# A minibinder for a Flavobacterium TonB C-terminal domain

The target is a TonB C-terminal domain-containing protein from Flavobacterium.

Target sequence: MKKYLLFFTFLFIQNVKSQNVEQSNPIQQKVYEYEKIQVKPEFPGGMENFYKFIEANYKKPDEAKGVSGPVSVNFIVDINGYITYIDLRKDIGYKTGKELIRAVMKSPKWLPGEQDGYHVKTEMKFTFNVK

Starting binder: EEEEDEDDEEDIALILVDKIAIKFYENRLAKGGISESKRKYYLENLKEIQKRYELAKERYKRRKERKEEGEEEEEQ

Modelled complex:
Amino acid sequence: MKKYLLFFTFLFIQNVKSQNVEQSNPIQQKVYEYEKIQVKPEFPGGMENFYKFIEANYKKPDEAKGVSGPVSVNFIVDINGYITYIDLRKDIGYKTGKELIRAVMKSPKWLPGEQDGYHVKTEMKFTFNVK
Amino acid sequence: EEEEDEDDEEDIALILVDKIAIKFYENRLAKGGISESKRKYYLENLKEIQKRYELAKERYKRRKERKEEGEEEEEQ
Repeated sequence: MKKYLLFFTFLFIQNVKSQNVEQSNPIQQKVYEYEKIQVKPEFPGGMENFYKFIEANYKKPDEAKGVSGPVSVNFIVDINGYITYIDLRKDIGYKTGKELIRAVMKSPKWLPGEQDGYHVKTEMKFTFNVK
Repeated sequence: EEEEDEDDEEDIALILVDKIAIKFYENRLAKGGISESKRKYYLENLKEIQKRYELAKERYKRRKERKEEGEEEEEQ
């Protein structure tokens, strides 16, 4: 029985070494502005489809009954296409911003931005109109 | 009753979003000249979205079946 424990530990160590490939390229460590990047990040089906995705996932808070208006976030699409570092840029209160963050974080992977042939981090700005 | 209608609308909307995303990746995969790493990335994302799509369809179908059973019971 203890033999299998040693085998699993050995295999895990080998897998950790292969997972130690990180952002060693300075281009991939920099966060690029959406407007200045060569190849923009893209939600599958485009930004119109991203808006629809958010609409489908957004659950208007009970506290926001009768409240409407724009809520804006900044977020980063990382080199692997995941959304990270979400920050509220414009909030109308009543937990509307918190719910937008939750909905955005449910996003599937994006196509990452590209600069000089590398996948790079890109800052996105997104506004959702709470109805 | 109102919550079930809202859940139906959400599932229909998510199903449509995922159909668009599936088509997006299928079109990219059908084109030649993509690198092996991009091909692998697209296939992994497509598989994840297809799974979400099938789950959303299943939730919608089951909820619709429950509604029909409830309506039949009320008519009796």

All structures and binding effects here are predictions from computer models of the interface, not measurements.

Round 1. After Glu44 to Tyr and Glu48 to Asp in helix 2, the binder is predicted to hold the target more loosely than the starting design, which remains our reference, or best design so far. Glu44 has no stable contact, and Tyr44 only grazes target Lys109, as do both Glu48 and Asp48. On helix 1, binder Leu14 loses target Ala56, among other rearrangements. Neither substitution can be singled out.

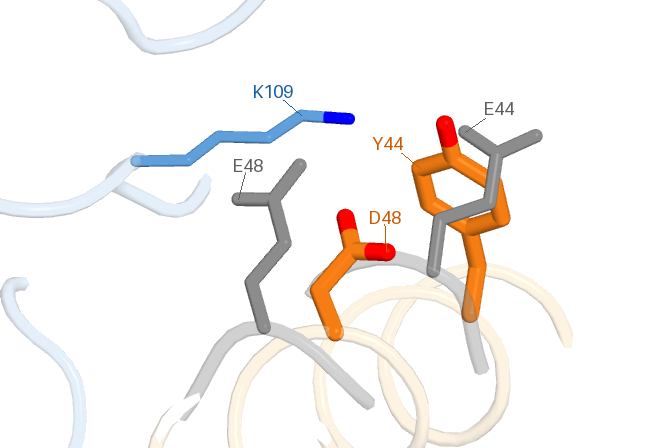
Glu44 to Tyr and Glu48 to Asp near Lys109, with old side chains gray, new ones orange and target residues blue. Throughout, dashed lines are the polar contacts of just the one model drawn; only those that persist from model to model count as bonds in the text.

Round 2. The Tyr25 to Val change in helix 1 is predicted to be neutral for binding. Tyrosine rests against target Pro44 and Leu111, while the shorter valine only brushes Pro44. The ring therefore seems dispensable, but with no gain, the reference keeps it.

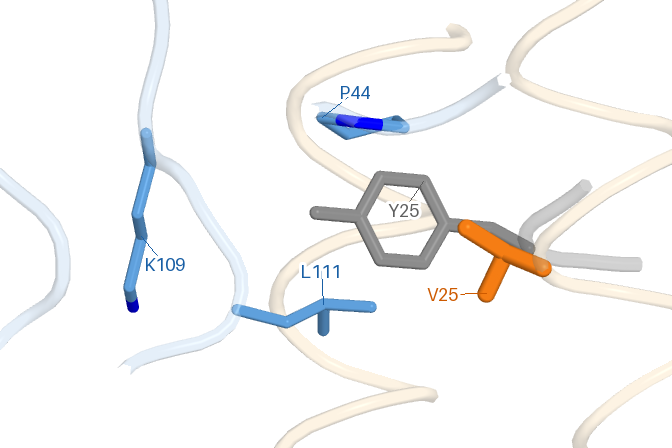
Tyr25 to Val, with target Pro44, Lys109 and Leu111.

Round 3. As far as predicted binding goes, Asn45 to Asp with Arg52 to Tyr is severely detrimental. In the reference, these helix 2 residues face one target loop, Asn45 skimming Lys109 and Trp110 and Arg52 lying against Pro108. The variant cannot be placed reliably on the target, so we have no new contacts to read. Both substitutions are dropped.

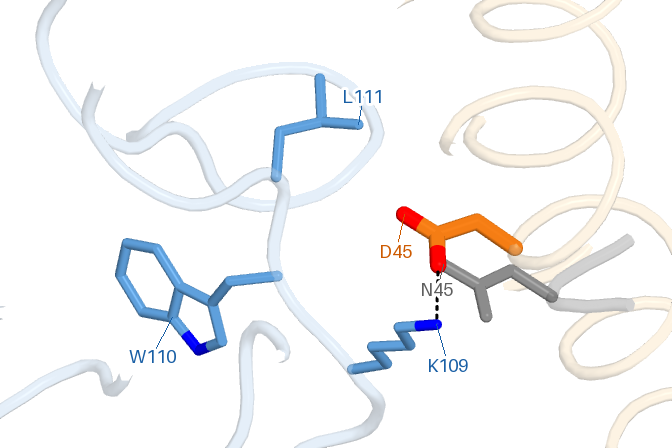
Asn45 to Asp, with target Lys109, Trp110 and Leu111.

Round 4. With Phe24 to Ala and Lys38 to Asn, the binder's modelled hold is far weaker than the reference's, and its position becomes uncertain. Phe24 on helix 1 covers target Glu42, Pro44, Gly45 and Leu111, while Lys38 on helix 2 forms a salt bridge with target Glu114. The variant gives up both a broad nonpolar surface and a charge pair, and either could matter.

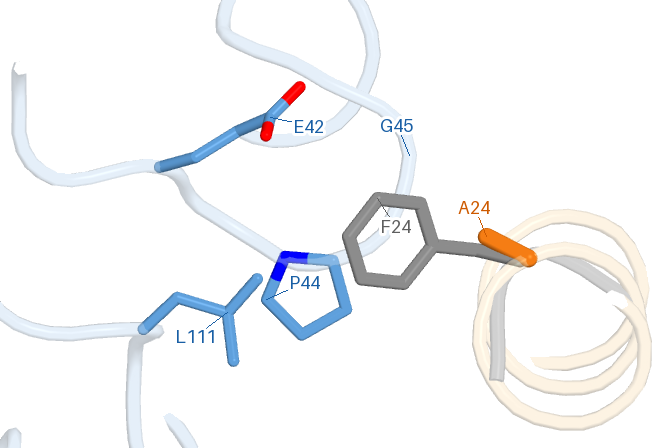
Phe24 to Ala, with the variant overlaid on the earlier pose beside target Glu42, Pro44, Gly45 and Leu111.

Round 5. Changing Ala21 to Glu in helix 1 greatly hurts predicted binding. Alanine's methyl group sits against target Pro44, and with glutamate no dependable binding arrangement emerges. This spot probably has too little room, and too little water, for a long charged side chain.

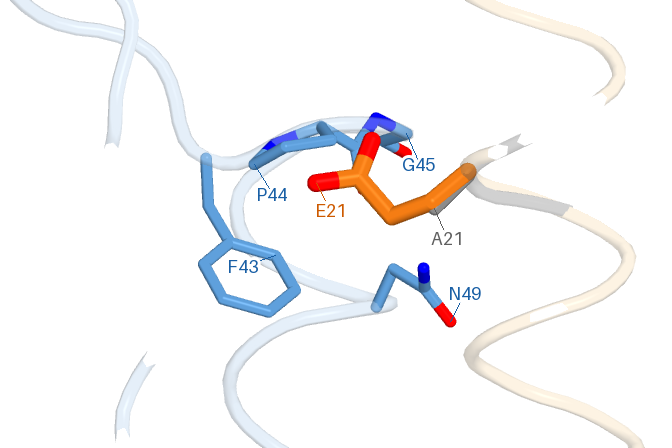
Ala21 to Glu, with the variant overlaid on the earlier pose beside target Phe43, Pro44, Gly45 and Asn49.

Round 6. For computed binding, Phe24 to Leu is detrimental. Of the ring's target partners, leucine retains only Gly45. The binder shifts, gaining a salt bridge from its Glu9 to target Lys59 but losing the one from its Lys38 to target Glu114. Being hydrophobic is apparently not enough here, and the broad, flat ring likely helps seat the helix.

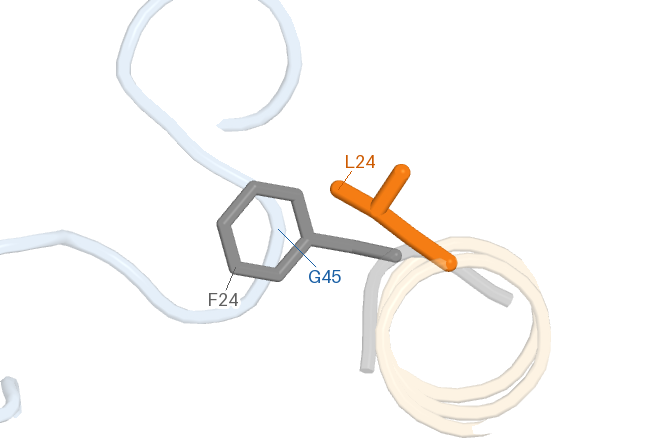
Phe24 to Leu near target Gly45, with the old binder overlaid on the new pose.

Round 7. After Glu10 to Arg in helix 1, the binder is expected to grip less tightly than the reference. Glutamate lightly touches target Ala56 and Lys59, whereas arginine hydrogen-bonds to the backbone of target Lys106. The binder moves, and its Phe24 loses target Pro44 and Leu111. The new bond seems poor compensation for that packing.

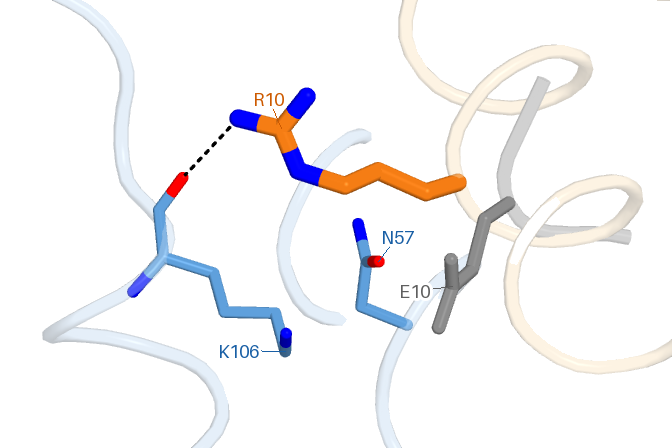
Glu10 to Arg near target Asn57 and Lys106, with the old binder overlaid on the new pose.

Round 8. The Glu44 to Tyr change, now alone, badly hurts predicted binding and leaves the binder without a trustworthy placement. Glu44 has no lasting partner on the target, so contacts do not explain this, or why the double substitution in round 1 costs less.

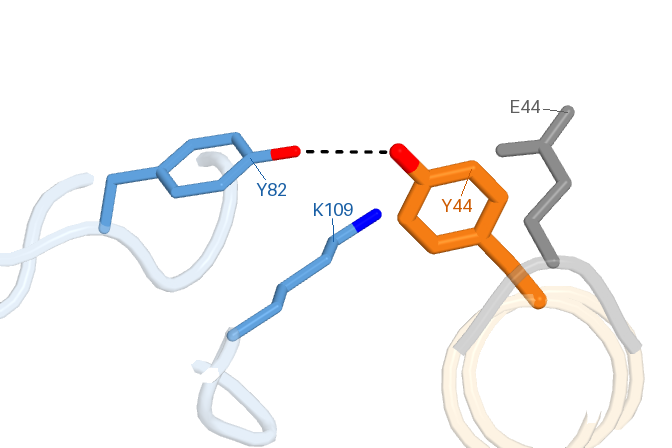
Glu44 to Tyr, with target Tyr82 and Lys109.

Round 9. In the model, Leu14 to Tyr with Glu48 to Gln is strongly detrimental to binding. In the reference, Leu14 leans on Ala56 in a target helix and Glu48 grazes target Lys109. The variant finds no convincing fit. Added bulk at one site or lost charge at the other could be responsible, and neither is kept.

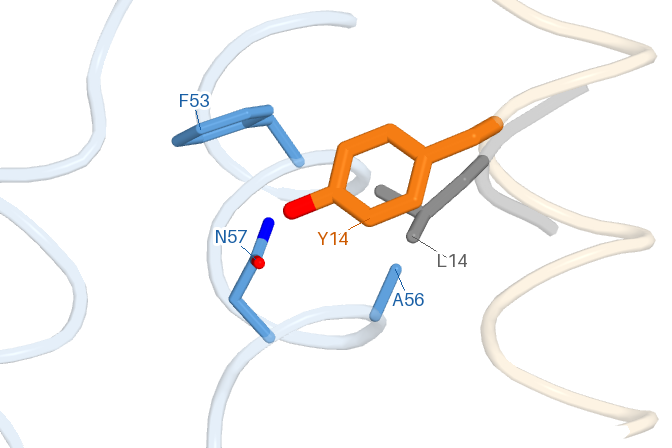
Leu14 to Tyr, with the variant overlaid on the earlier pose beside target Phe53, Ala56 and Asn57.

Round 10. After Ala21 to Gly and Tyr41 to Met, the binder is predicted to hold on more tightly, and it becomes the new reference. Gly21 only skims target Pro44 and Asn49. On helix 2, Tyr41's hydrogen bonds to the backbone of target Asn80 and Trp110 disappear, as does its packing with Lys109. Met41 keeps target Leu111 and Pro112 and adds His119, and binder Arg28 now reaches Leu111 too. Smaller or more flexible residues may let the helices settle better, though the two share the credit.

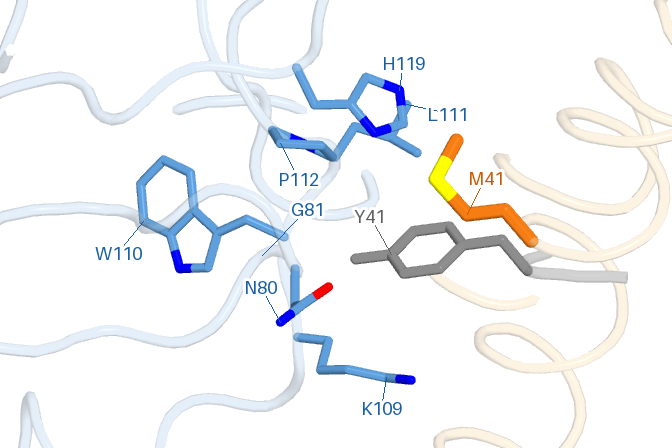
Tyr41 to Met, with target residues including Asn80, Trp110, Leu111, Pro112 and His119.

Round 11. Combining Val17 to Ala with Phe24 to Leu sharply hurts modelled binding, and no reliable complex results. Val17 on helix 1 nestles against target Lys52 and Phe53 and makes a backbone hydrogen bond with Asn49. Trimming it along with Phe24 probably removes too much packing, but valine's own share is unknown.

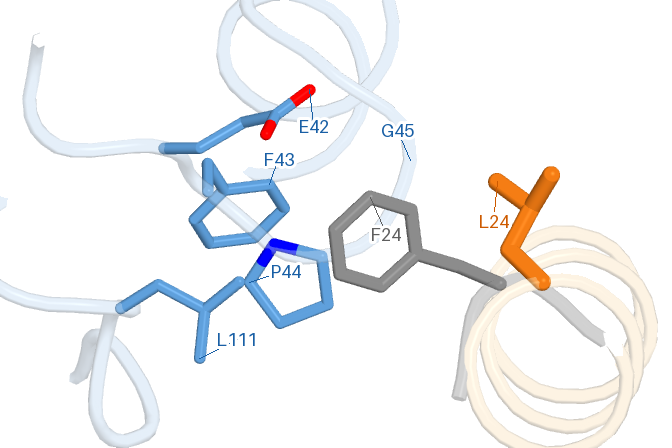
Phe24 to Leu, with the variant overlaid on the earlier pose beside target Glu42, Phe43, Pro44, Gly45 and Leu111.

Round 12. As far as predicted binding goes, Ser37 to Arg with Ile49 to Leu is beneficial, and both helix 2 substitutions enter the reference. Serine has no regular target contact, but the longer arginine lies against target His119 and hydrogen-bonds to it. Leucine, branching farther from the backbone than isoleucine, keeps target Pro44 and adds Pro108. Binder Glu48 also gains a hydrogen bond to the backbone of target Lys109. Any of these gains may contribute.

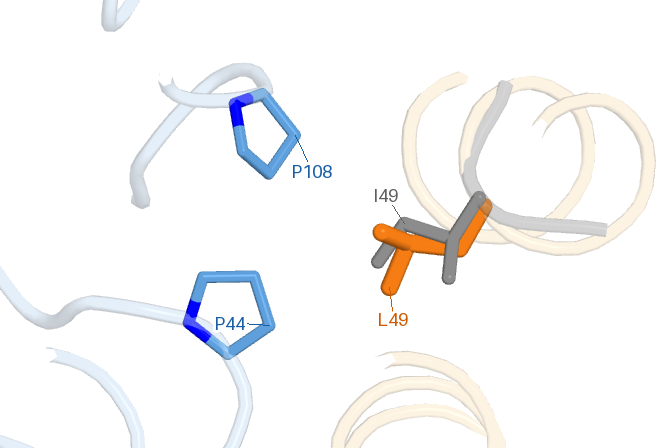
Ile49 to Leu, with target Pro44 and Pro108.

Round 13. With Ile20 to His and Glu48 to Val, the computed hold is far looser than the reference's. Ile20 on helix 1 rests on target Asn49, while histidine merely brushes it, Gly45 and Lys52. Val48 gives up glutamate's packing with target Pro108 and its bond to the Lys109 backbone. Binder Arg52 also loses a hydrogen bond to the backbone of target Lys106. Both helices lose contact, so we cannot apportion the damage.

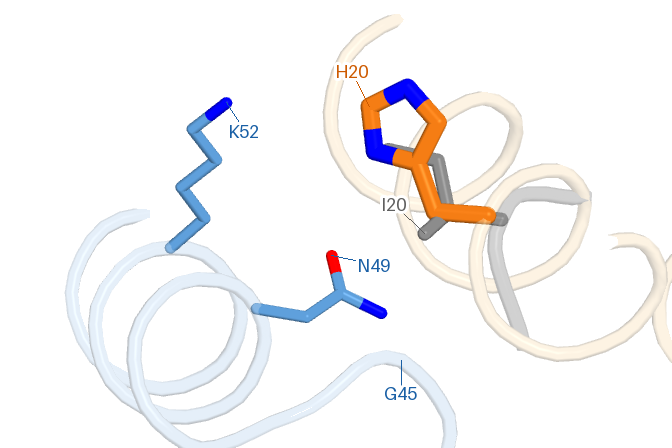
Ile20 to His, with target Gly45, Asn49 and Lys52.

Round 14. The pair Ile20 to Val and Glu58 to Ala is neutral for predicted binding and is not kept. Valine meets target Asn49 as isoleucine does, suggesting that a smaller branched side chain suffices. Binder position 58, on helix 2, stays clear of the target in both forms.

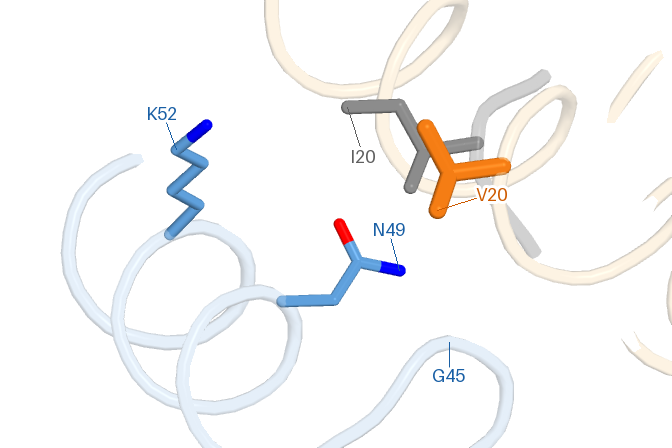
Ile20 to Val, with target Gly45, Asn49 and Lys52.

Round 15. For modelled binding, Ala13 to Gly in helix 1 is beneficial, and it joins the reference. Both residues make only glancing contact with target Ala56, so the contacts offer no explanation. Glycine usually destabilizes helices, though here losing a methyl group might ease a close approach.

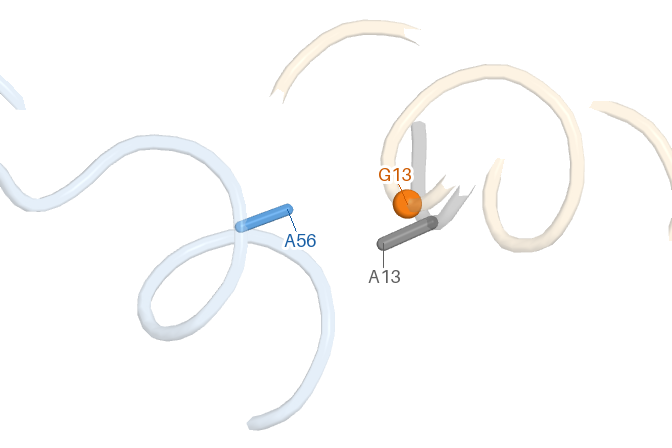
Ala13 to Gly, with target Ala56.

Round 16. After Glu48 to Gln and Gln76 to Asp, the binder is expected to hold far more loosely than the reference. Glu48 lies against target Pro108 and Lys109 and hydrogen-bonds to the latter's backbone, whereas glutamine just grazes Lys109. Position 76, at the binder's tail, has no steady contact either way, so position 48 is the likelier cause.

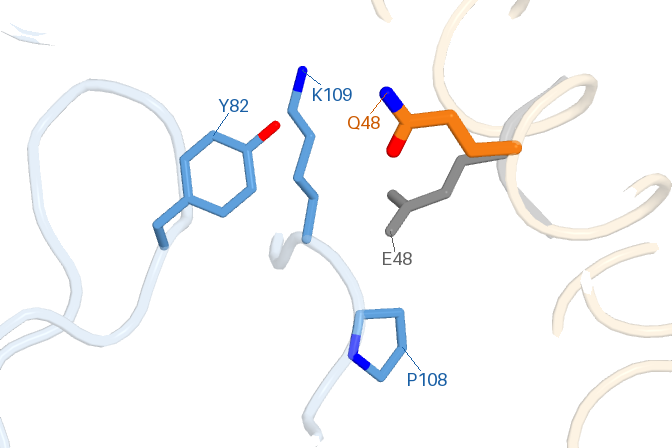
Glu48 to Gln, with target Tyr82, Pro108 and Lys109.

Round 17. Pairing Ile20 to Val with Glu48 to Gln greatly hurts computed binding. Val20 still meets target Asn49. This time Gln48 keeps target Pro108 and the bond to the Lys109 backbone, though it loses its packing with Lys109, and binder Leu14 leaves target Ala56. Preserving that hydrogen bond is apparently not enough.

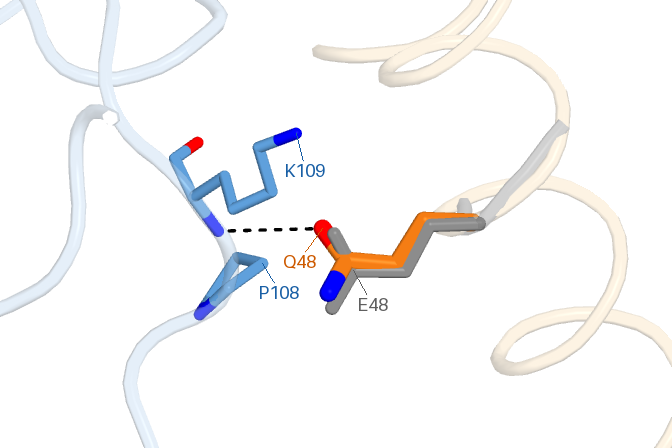
Glu48 to Gln near target Pro108 and Lys109, with the old binder overlaid on the new pose.

Round 18. As far as predicted binding goes, Glu48 to Gln alone is severely detrimental. Glutamate's packing and hydrogen bond give way to faint contacts with target Tyr82 and Lys109. This isolates the substitution shared with rounds 9, 16 and 17. Since glutamine is nearly the same size, the negative charge probably matters, plausibly because of the target's nearby Lys106 and Lys109.

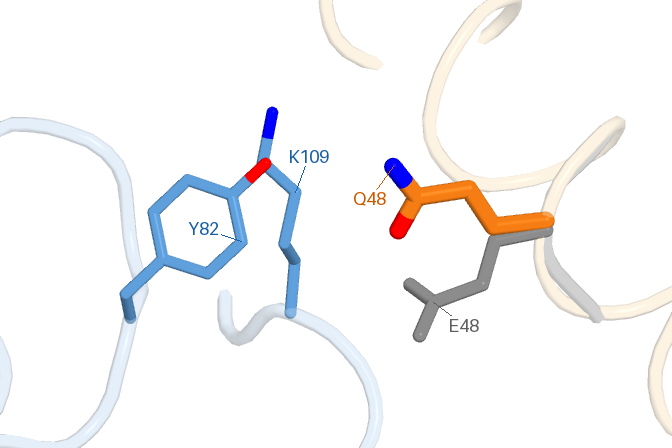
Glu48 to Gln near target Tyr82 and Lys109, with the old binder overlaid on the new pose.

Round 19. After Lys38 to His, the binder is predicted to hold about as tightly as the reference, which stays unchanged. By now Lys38 only brushes target Glu114. Histidine hydrogen-bonds to that residue, but binder Glu48 loses its packing with target Lys109, and the effects may cancel.

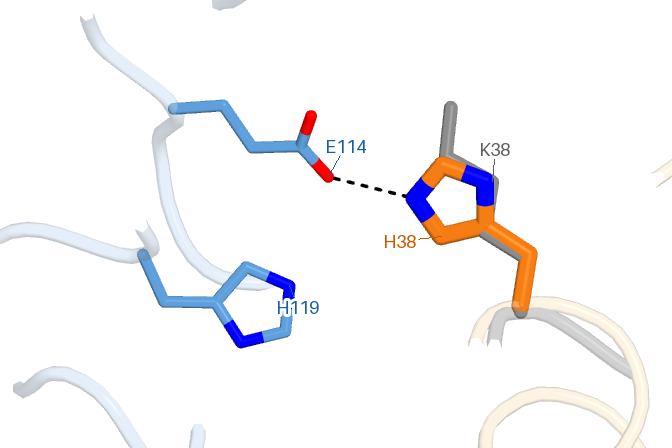
Lys38 to His, with target Glu114 and His119.

The best design is the reference from round 15, carrying Ala13 to Gly, Ala21 to Gly, Ser37 to Arg, Tyr41 to Met and Ile49 to Leu. Its interface is modelled with confidence, and it is predicted to bind far better than the starting design.

Final binder: EEEEDEDDEEDIGLILVDKIGIKFYENRLAKGGISERKRKMYLENLKELQKRYELAKERYKRRKERKEEGEEEEEQ

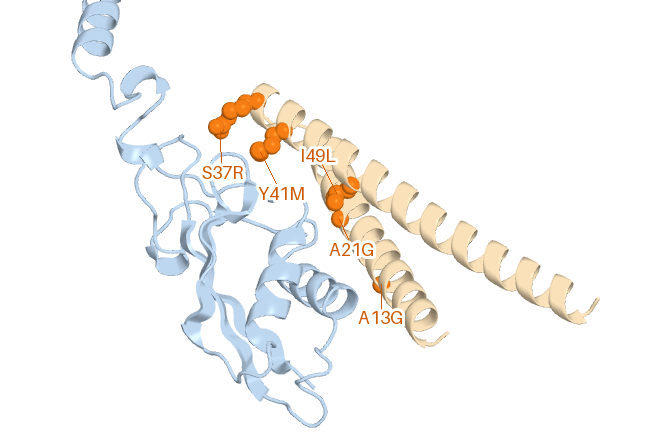
The final complex, with the target pale blue, the binder pale orange and side chains that differ from the start as orange spheres.

For this target, the predictions favor nonpolar packing around its Pro44, Pro108 and Leu111. On binder helix 1, that means an aromatic Phe24 and a very small residue at 21, with Leu14 and Val17 lying against the target helix bearing Phe53 and Ala56. Glycine is preferred at 13, and isoleucine or valine serves at 20.

On helix 2, the predictions favor glutamate at 48, beside target Pro108 and Lys109. Met41, Leu49 and Arg37 belong to the best combination, although none is tested alone. Charged residues complete the modelled interface: binder Asp7 and Glu10 pair with target Lys59, binder Arg28 pairs with target Glu42, and binder Arg52 bonds to the backbone of target Lys106. Binder positions 25 and 38 tolerate valine and histidine, respectively.

The predictions argue against shrinking the binder's Phe24, removing the charge from Glu48, or placing glutamate at 21, arginine at 10 or tyrosine at 44. They also caution against chasing a new hydrogen bond at the expense of the central packing.